# Nanobody design against an arthropod fatty-acid binding protein

The surface covered by this nanobody was a largely nonpolar helical stretch and its neighboring loops on an arthropod protein containing a cytosolic fatty-acid binding domain. All structures and binding outcomes here came from calculation, not experiment.

Target sequence: MSFVGKWKLTTQENFDDYMKAIGVGMANRMLAKAATPQVEYTVAGDNWTIVTTGLKDTTAKFKVGVEQDDETTDGRKVKTVYTLESPTKLVQKEKWDGKEATLIREVNGDELKVTITLDAVVCTRNYKRV

Starting nanobody sequence: QVQLQESGGGLVQAGGSLRLSCAASGTTLSSYSNGWYRQAPGKERELVASILVDGILIYADSVKGRFTISRDNAKNTVYLQMNSLKPEDTAVYYCAVWRATPYRLLDEEEYWGQGTQVTVSS

Here is the predicted structure of the unmutated complex.
């Protein structure tokens, strides 16, 4: 499974704009911009676990294709669903307060690209396999 | 009314030390996250050091080992001890107070001081 393993954030674009759009204050945005989190994916059939280590350690567990209630790291209470579109492409939809964000995770060899779209804002976070 | 008053800035030679203070009124610092941020000319504001509400201390990589953040709850004052100063540390330093909990980053109270200039000469 191409996602499985550990990944370290290397570069990002428009993350400040995305955080503004979801209502994160300037102090927390600058704190988050300074972080270089690591993520680890483990997969058992349709059951996925994503462990993030950094400023705040979090664990996301989900079953592909099953909508669930969740709380994001920034504190939004969302309904979210993950769809595996290919062995290398995982699409997540998050809904809260009449808004919807799409997170597209794509693996290409030792690179993982996460693209987050909310309205007109497009944020990219790039990771390398470690 | 929340007010944050920074002090302790000034001109110092490289290798020197300064201690910044941020006295708060209208709020209790120990109930919130507190931090020091800085902005150099032509650059975006960046994190220097923070004390999160859960007690975790965070430092920017560029200042680790040289700067120390601390708080005196009785004086309602947060400090930044800056040692081994470099010309790259030249900036306006801002005190910030904000609510940062695992559950509530959105729509939170956030307060900033007016800043204190630190200039490090080579």
């Amino acid at each position: 499974m191409s996602f499985v393993g550990k990944w370290k954030l290397t570069t990002q674009e428009n993350f400040d704009d995305y955080m503004k759009a979801i209502g994160v204050g300037m102090a927390n945005r600058m704190l988050a911009k300074a972080a270089t989190p690591q993520v680890e994916y483990t997969v058992a059939g349709d059951n996925w676990t994503i462990v993030t280590t950094g400023l705040k350690d979090t664990t996301a567990k989900f079953k592909v294709g099953v909508e669930q209630d969740d709380e994001t790291t920034d504190g939004r209470k969302v309904k979210t669903v993950y769809t595996l579109e290919s062995p290398t492409k995982l699409v997540q939809k998050e809904k809260w307060d009449g808004k919807e964000a799409t997170l597209i995770r794509e693996v290409n060899g030792d690179e993982l690209k996460v693209t987050i779209t909310l309205d007109a804002v497009v944020c990219t976070r790039n990771y390398k396999r470690v | 009314q929340v007010q944050l008053q920074e002090s302790g800035g000034g001109l110092v030679q490289a290798g020197g030390s300064l201690r910044l203070s941020c006295a708060a009124s209208g709020t209790t610092l120990s109930s919130y996250s507190n931090g020091w941020y800085r902005q150099a000319p032509g650059k975006e504001r960046e994190l220097v050091a923070s004390i999160l509400v859960d007690g975790i201390l965070i430092y920017a990589d560029s200042v680790k080992g040289r700067f120390t953040i601390s708080r005196d709850n009785a004086k309602n004052t947060v400090y930044l001890q800056m040692n081994s100063l470099k010309p790259e540390d030249t900036a306006v330093y801002y005190c910030a107070v904000w609510r940062a909990t695992p559950y509530r980053l959105l729509d939170e109270e956030e307060y900033w001081g007016q800043g204190t200039q630190v200039t490090v000469s080579s």

Residues are numbered sequentially along each chain, not by an antibody scheme, and all substitutions were in the binder. At the start, its framework residues Y37, R45, L47 and W112 covered target M26, A27, M30 and L31, while its E44 formed a salt bridge with target K33. In the CDR2 loop, I58 lay against target L31 and L55. In CDR3, W98 hydrogen-bonded to target N28, and E110 to the backbone of target M26 and A27.

1. The first candidate changed Y to W at position 103, R to H at 104, L to S at 105 and E to V at 110. Predicted affinity was much lower, and no reliable pose emerged. The first three positions had made little or no contact, whereas E110 had bonded to the target backbone. Valine's side chain cannot accept hydrogen bonds, a plausible cause, though it was not tested alone.

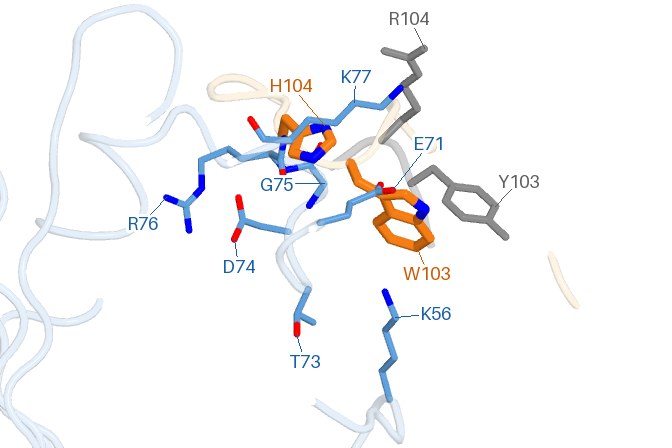
Y to W at 103 and R to H at 104, overlaid on the earlier pose near target D74 and G75, with old side chains gray, new ones orange and target residues blue. Each close-up shows one of several predicted models, with close polar atoms joined by dashes; the text goes by what most predictions agree on, which may be fewer bonds.

2. With P to V at position 102 and Y to L at 103, computed binding stayed about level. Binder L103 rested on target N28 and D74, where tyrosine had only grazed G75, and V102 made faint contacts that proline had lacked. These additions apparently counted for little, and the starting design remained the current lead.

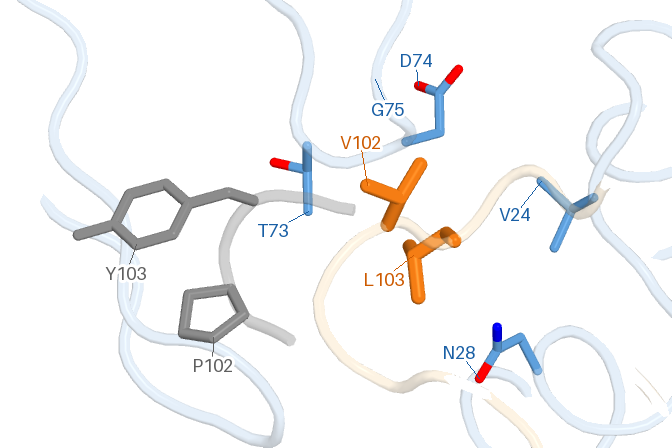
P to V at 102 and Y to L at 103 near target N28 and D74, with the old binder overlaid on the new pose.

3. Changing I to F at position 58 and A to Q at 100 was favored by the calculation. F58 kept isoleucine's contacts with target L31 and L55 and extended to A34 and A35, while binder L47 also reached target A34. Position 100 only brushed target N28 before and after. The larger ring probably covered this nonpolar patch better, although the pair was not separated. Both substitutions were carried forward.

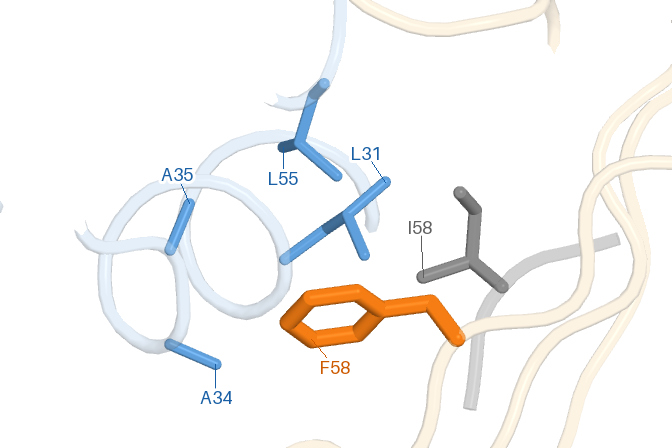
I to F at 58 beside target L31, A34, A35 and L55.

4. Y to G at position 103 and D to G at 107 left predicted affinity essentially unchanged. Y103 had only skimmed the target, and neither D107 nor the glycines engaged it steadily. The pose shifted, with binder W98 trading its hydrogen bond to target N28 for packing. Both removed side chains seemed dispensable, but the candidate was not adopted.

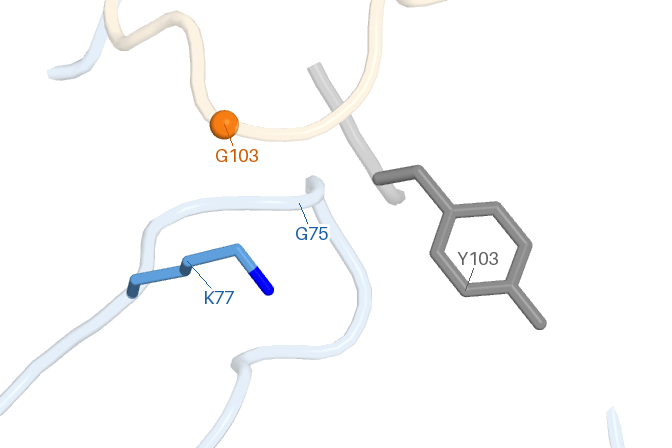
Y to G at 103 near target G75 and K77, with the old binder overlaid on the new pose.

5. For F to Q at position 58 with Y to Q at 103, the predicted effect was negative. Q58 retained target L55 but lost L31, A34 and A35, position 103 lost its faint contacts, and the binder moved. Since 103 had tolerated other changes, a polar amide on the nonpolar patch at 58 was the likelier cause.

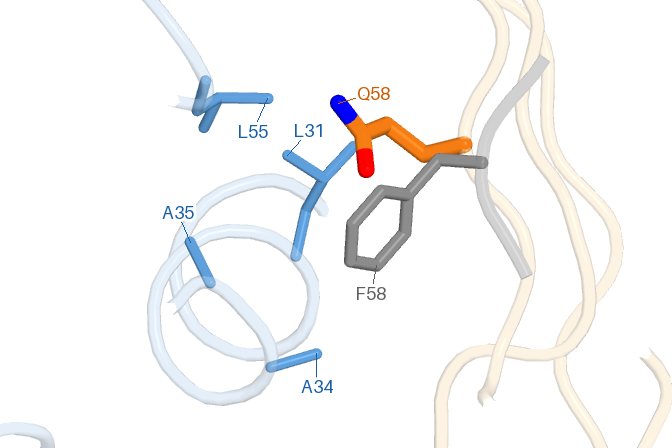
F to Q at 58 with target L31, A34, A35 and L55.

6. This candidate combined Q to F at position 100 with T to F at 101, and computed binding went up. Q100 had merely brushed target N28, whereas F100 lay against L31, L55 and K56. Position 101 exchanged a hydrogen bond to target N28 for packing across V24, N28, A32 and D74. The surface buried by the two rings probably outweighed the lost bond, and both joined the current lead.

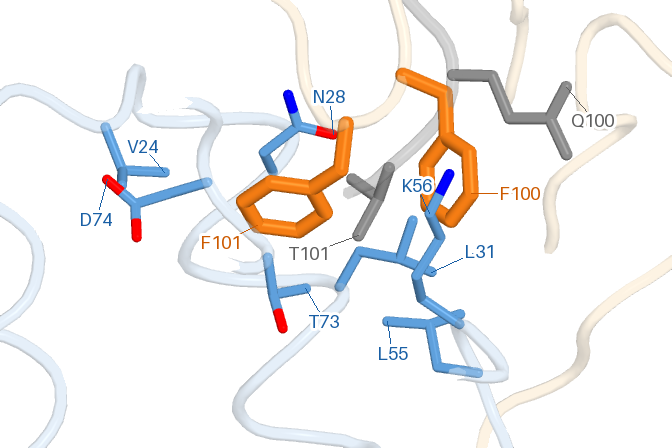
Q to F at 100 and T to F at 101 among target V24, N28, L31, L55, K56 and D74.

7. The substitutions were W to Y at position 98, Y to G at 103, R to K at 104 and E to D at 110. Predicted affinity was higher. Y98 gave up tryptophan's hydrogen bond to target N28 but packed along A27, N28 and L31, and the shorter D110 kept the bonds to the target backbone. Position 103 stayed marginal, while K104 lost arginine's contacts with target I22, D74 and G75. Binder L52 and F101 gained target L31 and L55, respectively. A closer fit around these leucines may have offset the losses, but no single substitution could be credited. All four were carried forward.

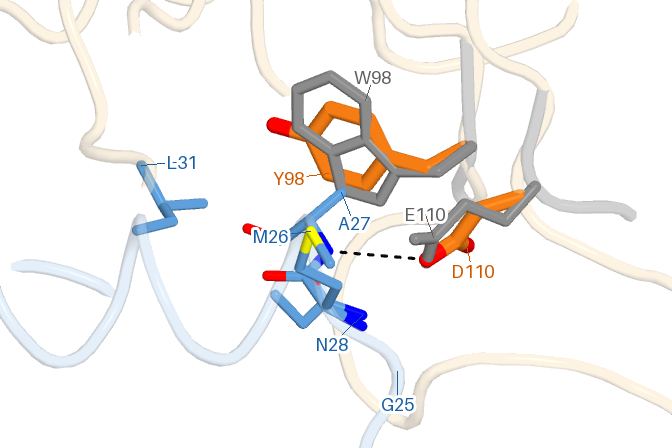
W to Y at 98 and E to D at 110 beside target M26, A27, N28 and L31.

8. F to D at position 58, Y to D at 98, F to N at 101 and D to E at 110 were together strongly disfavored by the calculation. The binder could not be placed with confidence. The three rings had covered much of the target helix and L55, so small polar or charged replacements probably removed essential packing. Glutamate at 110 had served in earlier leads and was less suspect.

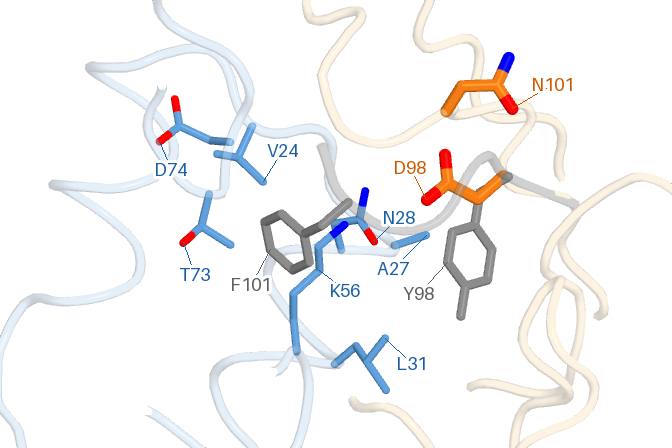
F to N at 101 and Y to D at 98, overlaid on the earlier pose near target A27, N28, L31 and D74.

9. After F to Y at position 58 and D to P at 110, computed binding went down sharply. Y58 lost target L31 and A34, perhaps because its hydroxyl suited that patch poorly. P110 touched target A27 but lacked aspartate's hydrogen bonds to the M26 and A27 backbone. Either loss could have contributed, and a new bond from binder D107 to target N28 did not compensate.

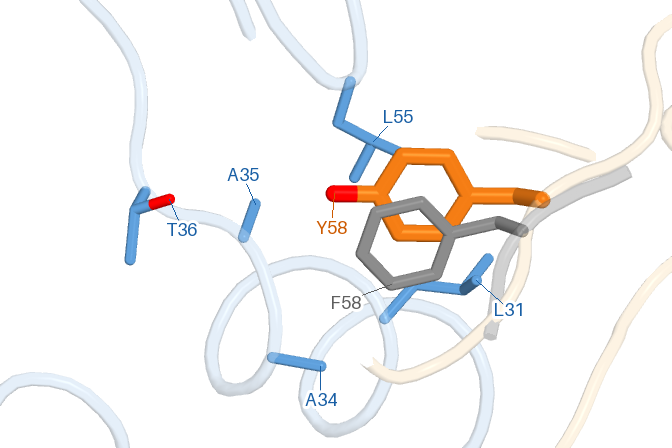
F to Y at 58 near target L31, A34, A35 and L55.

10. This candidate carried F to V at position 58, Y to I at 98, P to D at 102 and G to E at 103. The predicted effect was strongly negative. V58 held only target L31, I98 lost target N28, D102 lost proline's contact with target D74, and E103 found no stable partner. The salt bridge to target K33 also disappeared. Reduced packing and new acids near target D74 were both plausible causes.

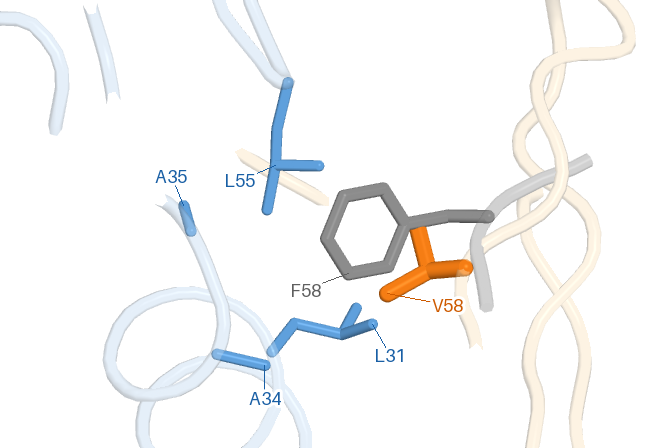
F to V at 58 beside target L31, A34, A35 and L55.

11. With F to L at position 58, Y to N at 98, F to Y at 101 and G to H at 103, predicted affinity was far lower. No dependable pose was available to explain the result. Three rings that had packed broadly on the target were altered at once, which suggested disrupted packing without identifying a culprit.

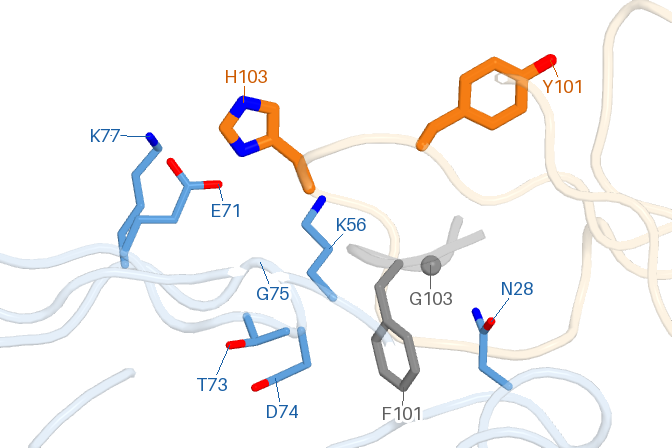
F to Y at 101 and G to H at 103, overlaid on the earlier pose near target N28, K56 and D74.

12. Y to G at position 98 with F to Y at 100 was heavily disfavored by the calculation. G98 only grazed target A27 and N28, and Y100 left target L31, L55 and K56 for faint contacts elsewhere. The pose shifted and the salt bridge to target K33 broke. Removing the ring at 98 may have left a gap, though the new hydroxyl at 100 could also have mattered.

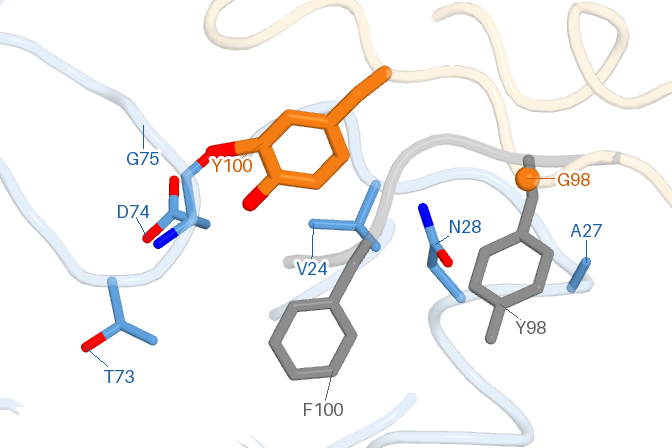
Y to G at 98 and F to Y at 100 near target A27, N28 and D74, with the old binder overlaid on the new pose.

13. R to K at position 99 and F to G at 101 sent computed binding down. Position 99 kept its hydrogen bond to target N28, which used the binder's backbone. G101, however, retained only glancing contact with target K56 and T73, so loss of the ring's broad footprint was the likelier explanation.

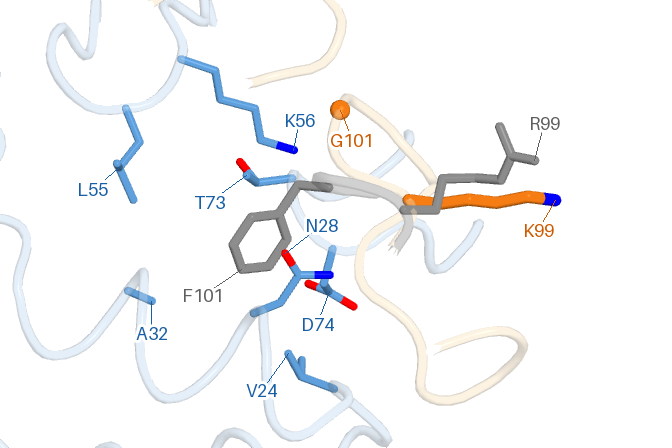
R to K at 99 and F to G at 101 among target V24, N28, A32, K56 and D74.

14. Pairing F to V at position 101 with P to T at 102 had a negative predicted effect. V101 made a backbone hydrogen bond to target N28 but packed only against D74, and T102 lost proline's contact with that aspartate. As with glycine, the smaller residue at 101 seemed unable to span the target's helix and loops.

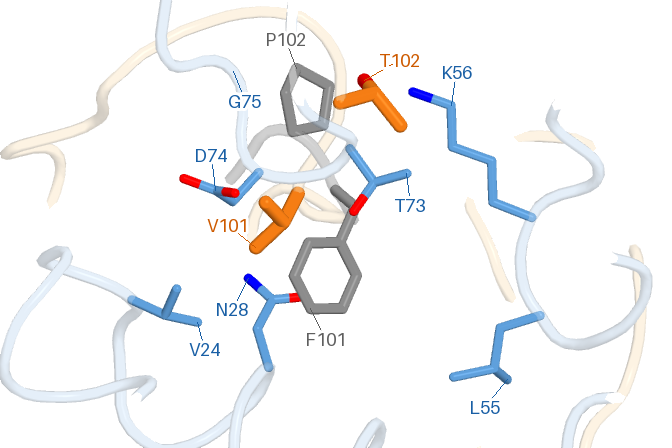
F to V at 101 and P to T at 102 near target V24, N28, K56 and D74.

15. F to L at position 58 and P to E at 102 gave lower predicted affinity. L58 scarcely reached target L31 and L55 and lost A34 and A35, while E102 no longer contacted target D74. Leucine may have been too small for the patch, and glutamate may have been repelled by that aspartate.

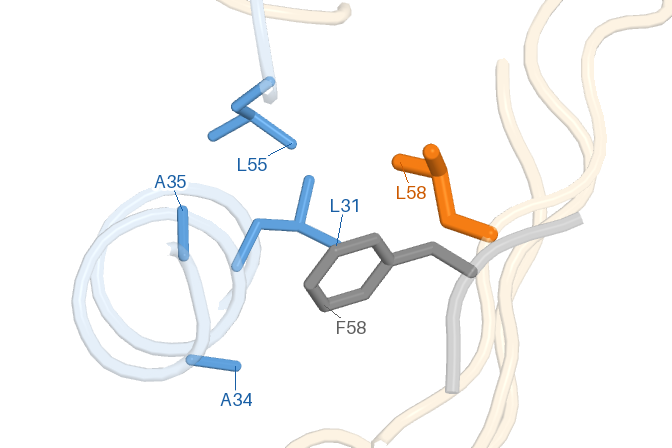
F to L at 58 with target L31, A34, A35 and L55.

The best design overall was candidate 7, with a confidently modelled interface and much higher predicted affinity than the start. It accumulated F58, Y98, F100, F101, G103, K104 and D110.

Final nanobody sequence: QVQLQESGGGLVQAGGSLRLSCAASGTTLSSYSNGWYRQAPGKERELVASILVDGILFYADSVKGRFTISRDNAKNTVYLQMNSLKPEDTAVYYCAVYRFFPGKLLDEEDYWGQGTQVTVSS

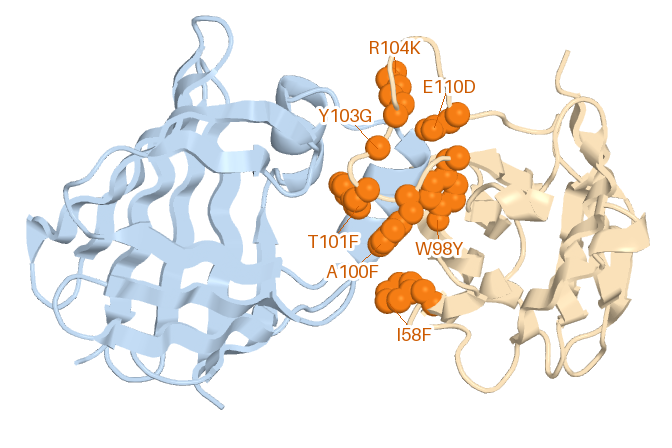
The final complex, with the target pale blue, the binder pale orange and side chains that differ from the start as orange spheres.

For this target, the predictions favored aromatic coverage of the surface around L31 and L55. Binder F58 covered the patch extending to target A34 and A35, Y98 lay along the helix, and F100 and F101 bridged the helix and adjacent loops. Every lead also had an acid at binder position 110 bonding to the backbone of target M26 and A27, chemistry that suits the exposed amides at a helix start. The nonpolar framework contacts and the salt bridge from binder E44 to target K33 completed the interface, although those binder positions were never varied.

Binder position 103 appeared tolerant, and 104 and 107 needed no steady contact. The calculations disfavored candidates that made the rings at 58, 98, 100 or 101 smaller or more polar, removed the acid at 110, or placed an acid at 102 near target D74. Because every candidate combined substitutions, these preferences for individual positions remain inferences.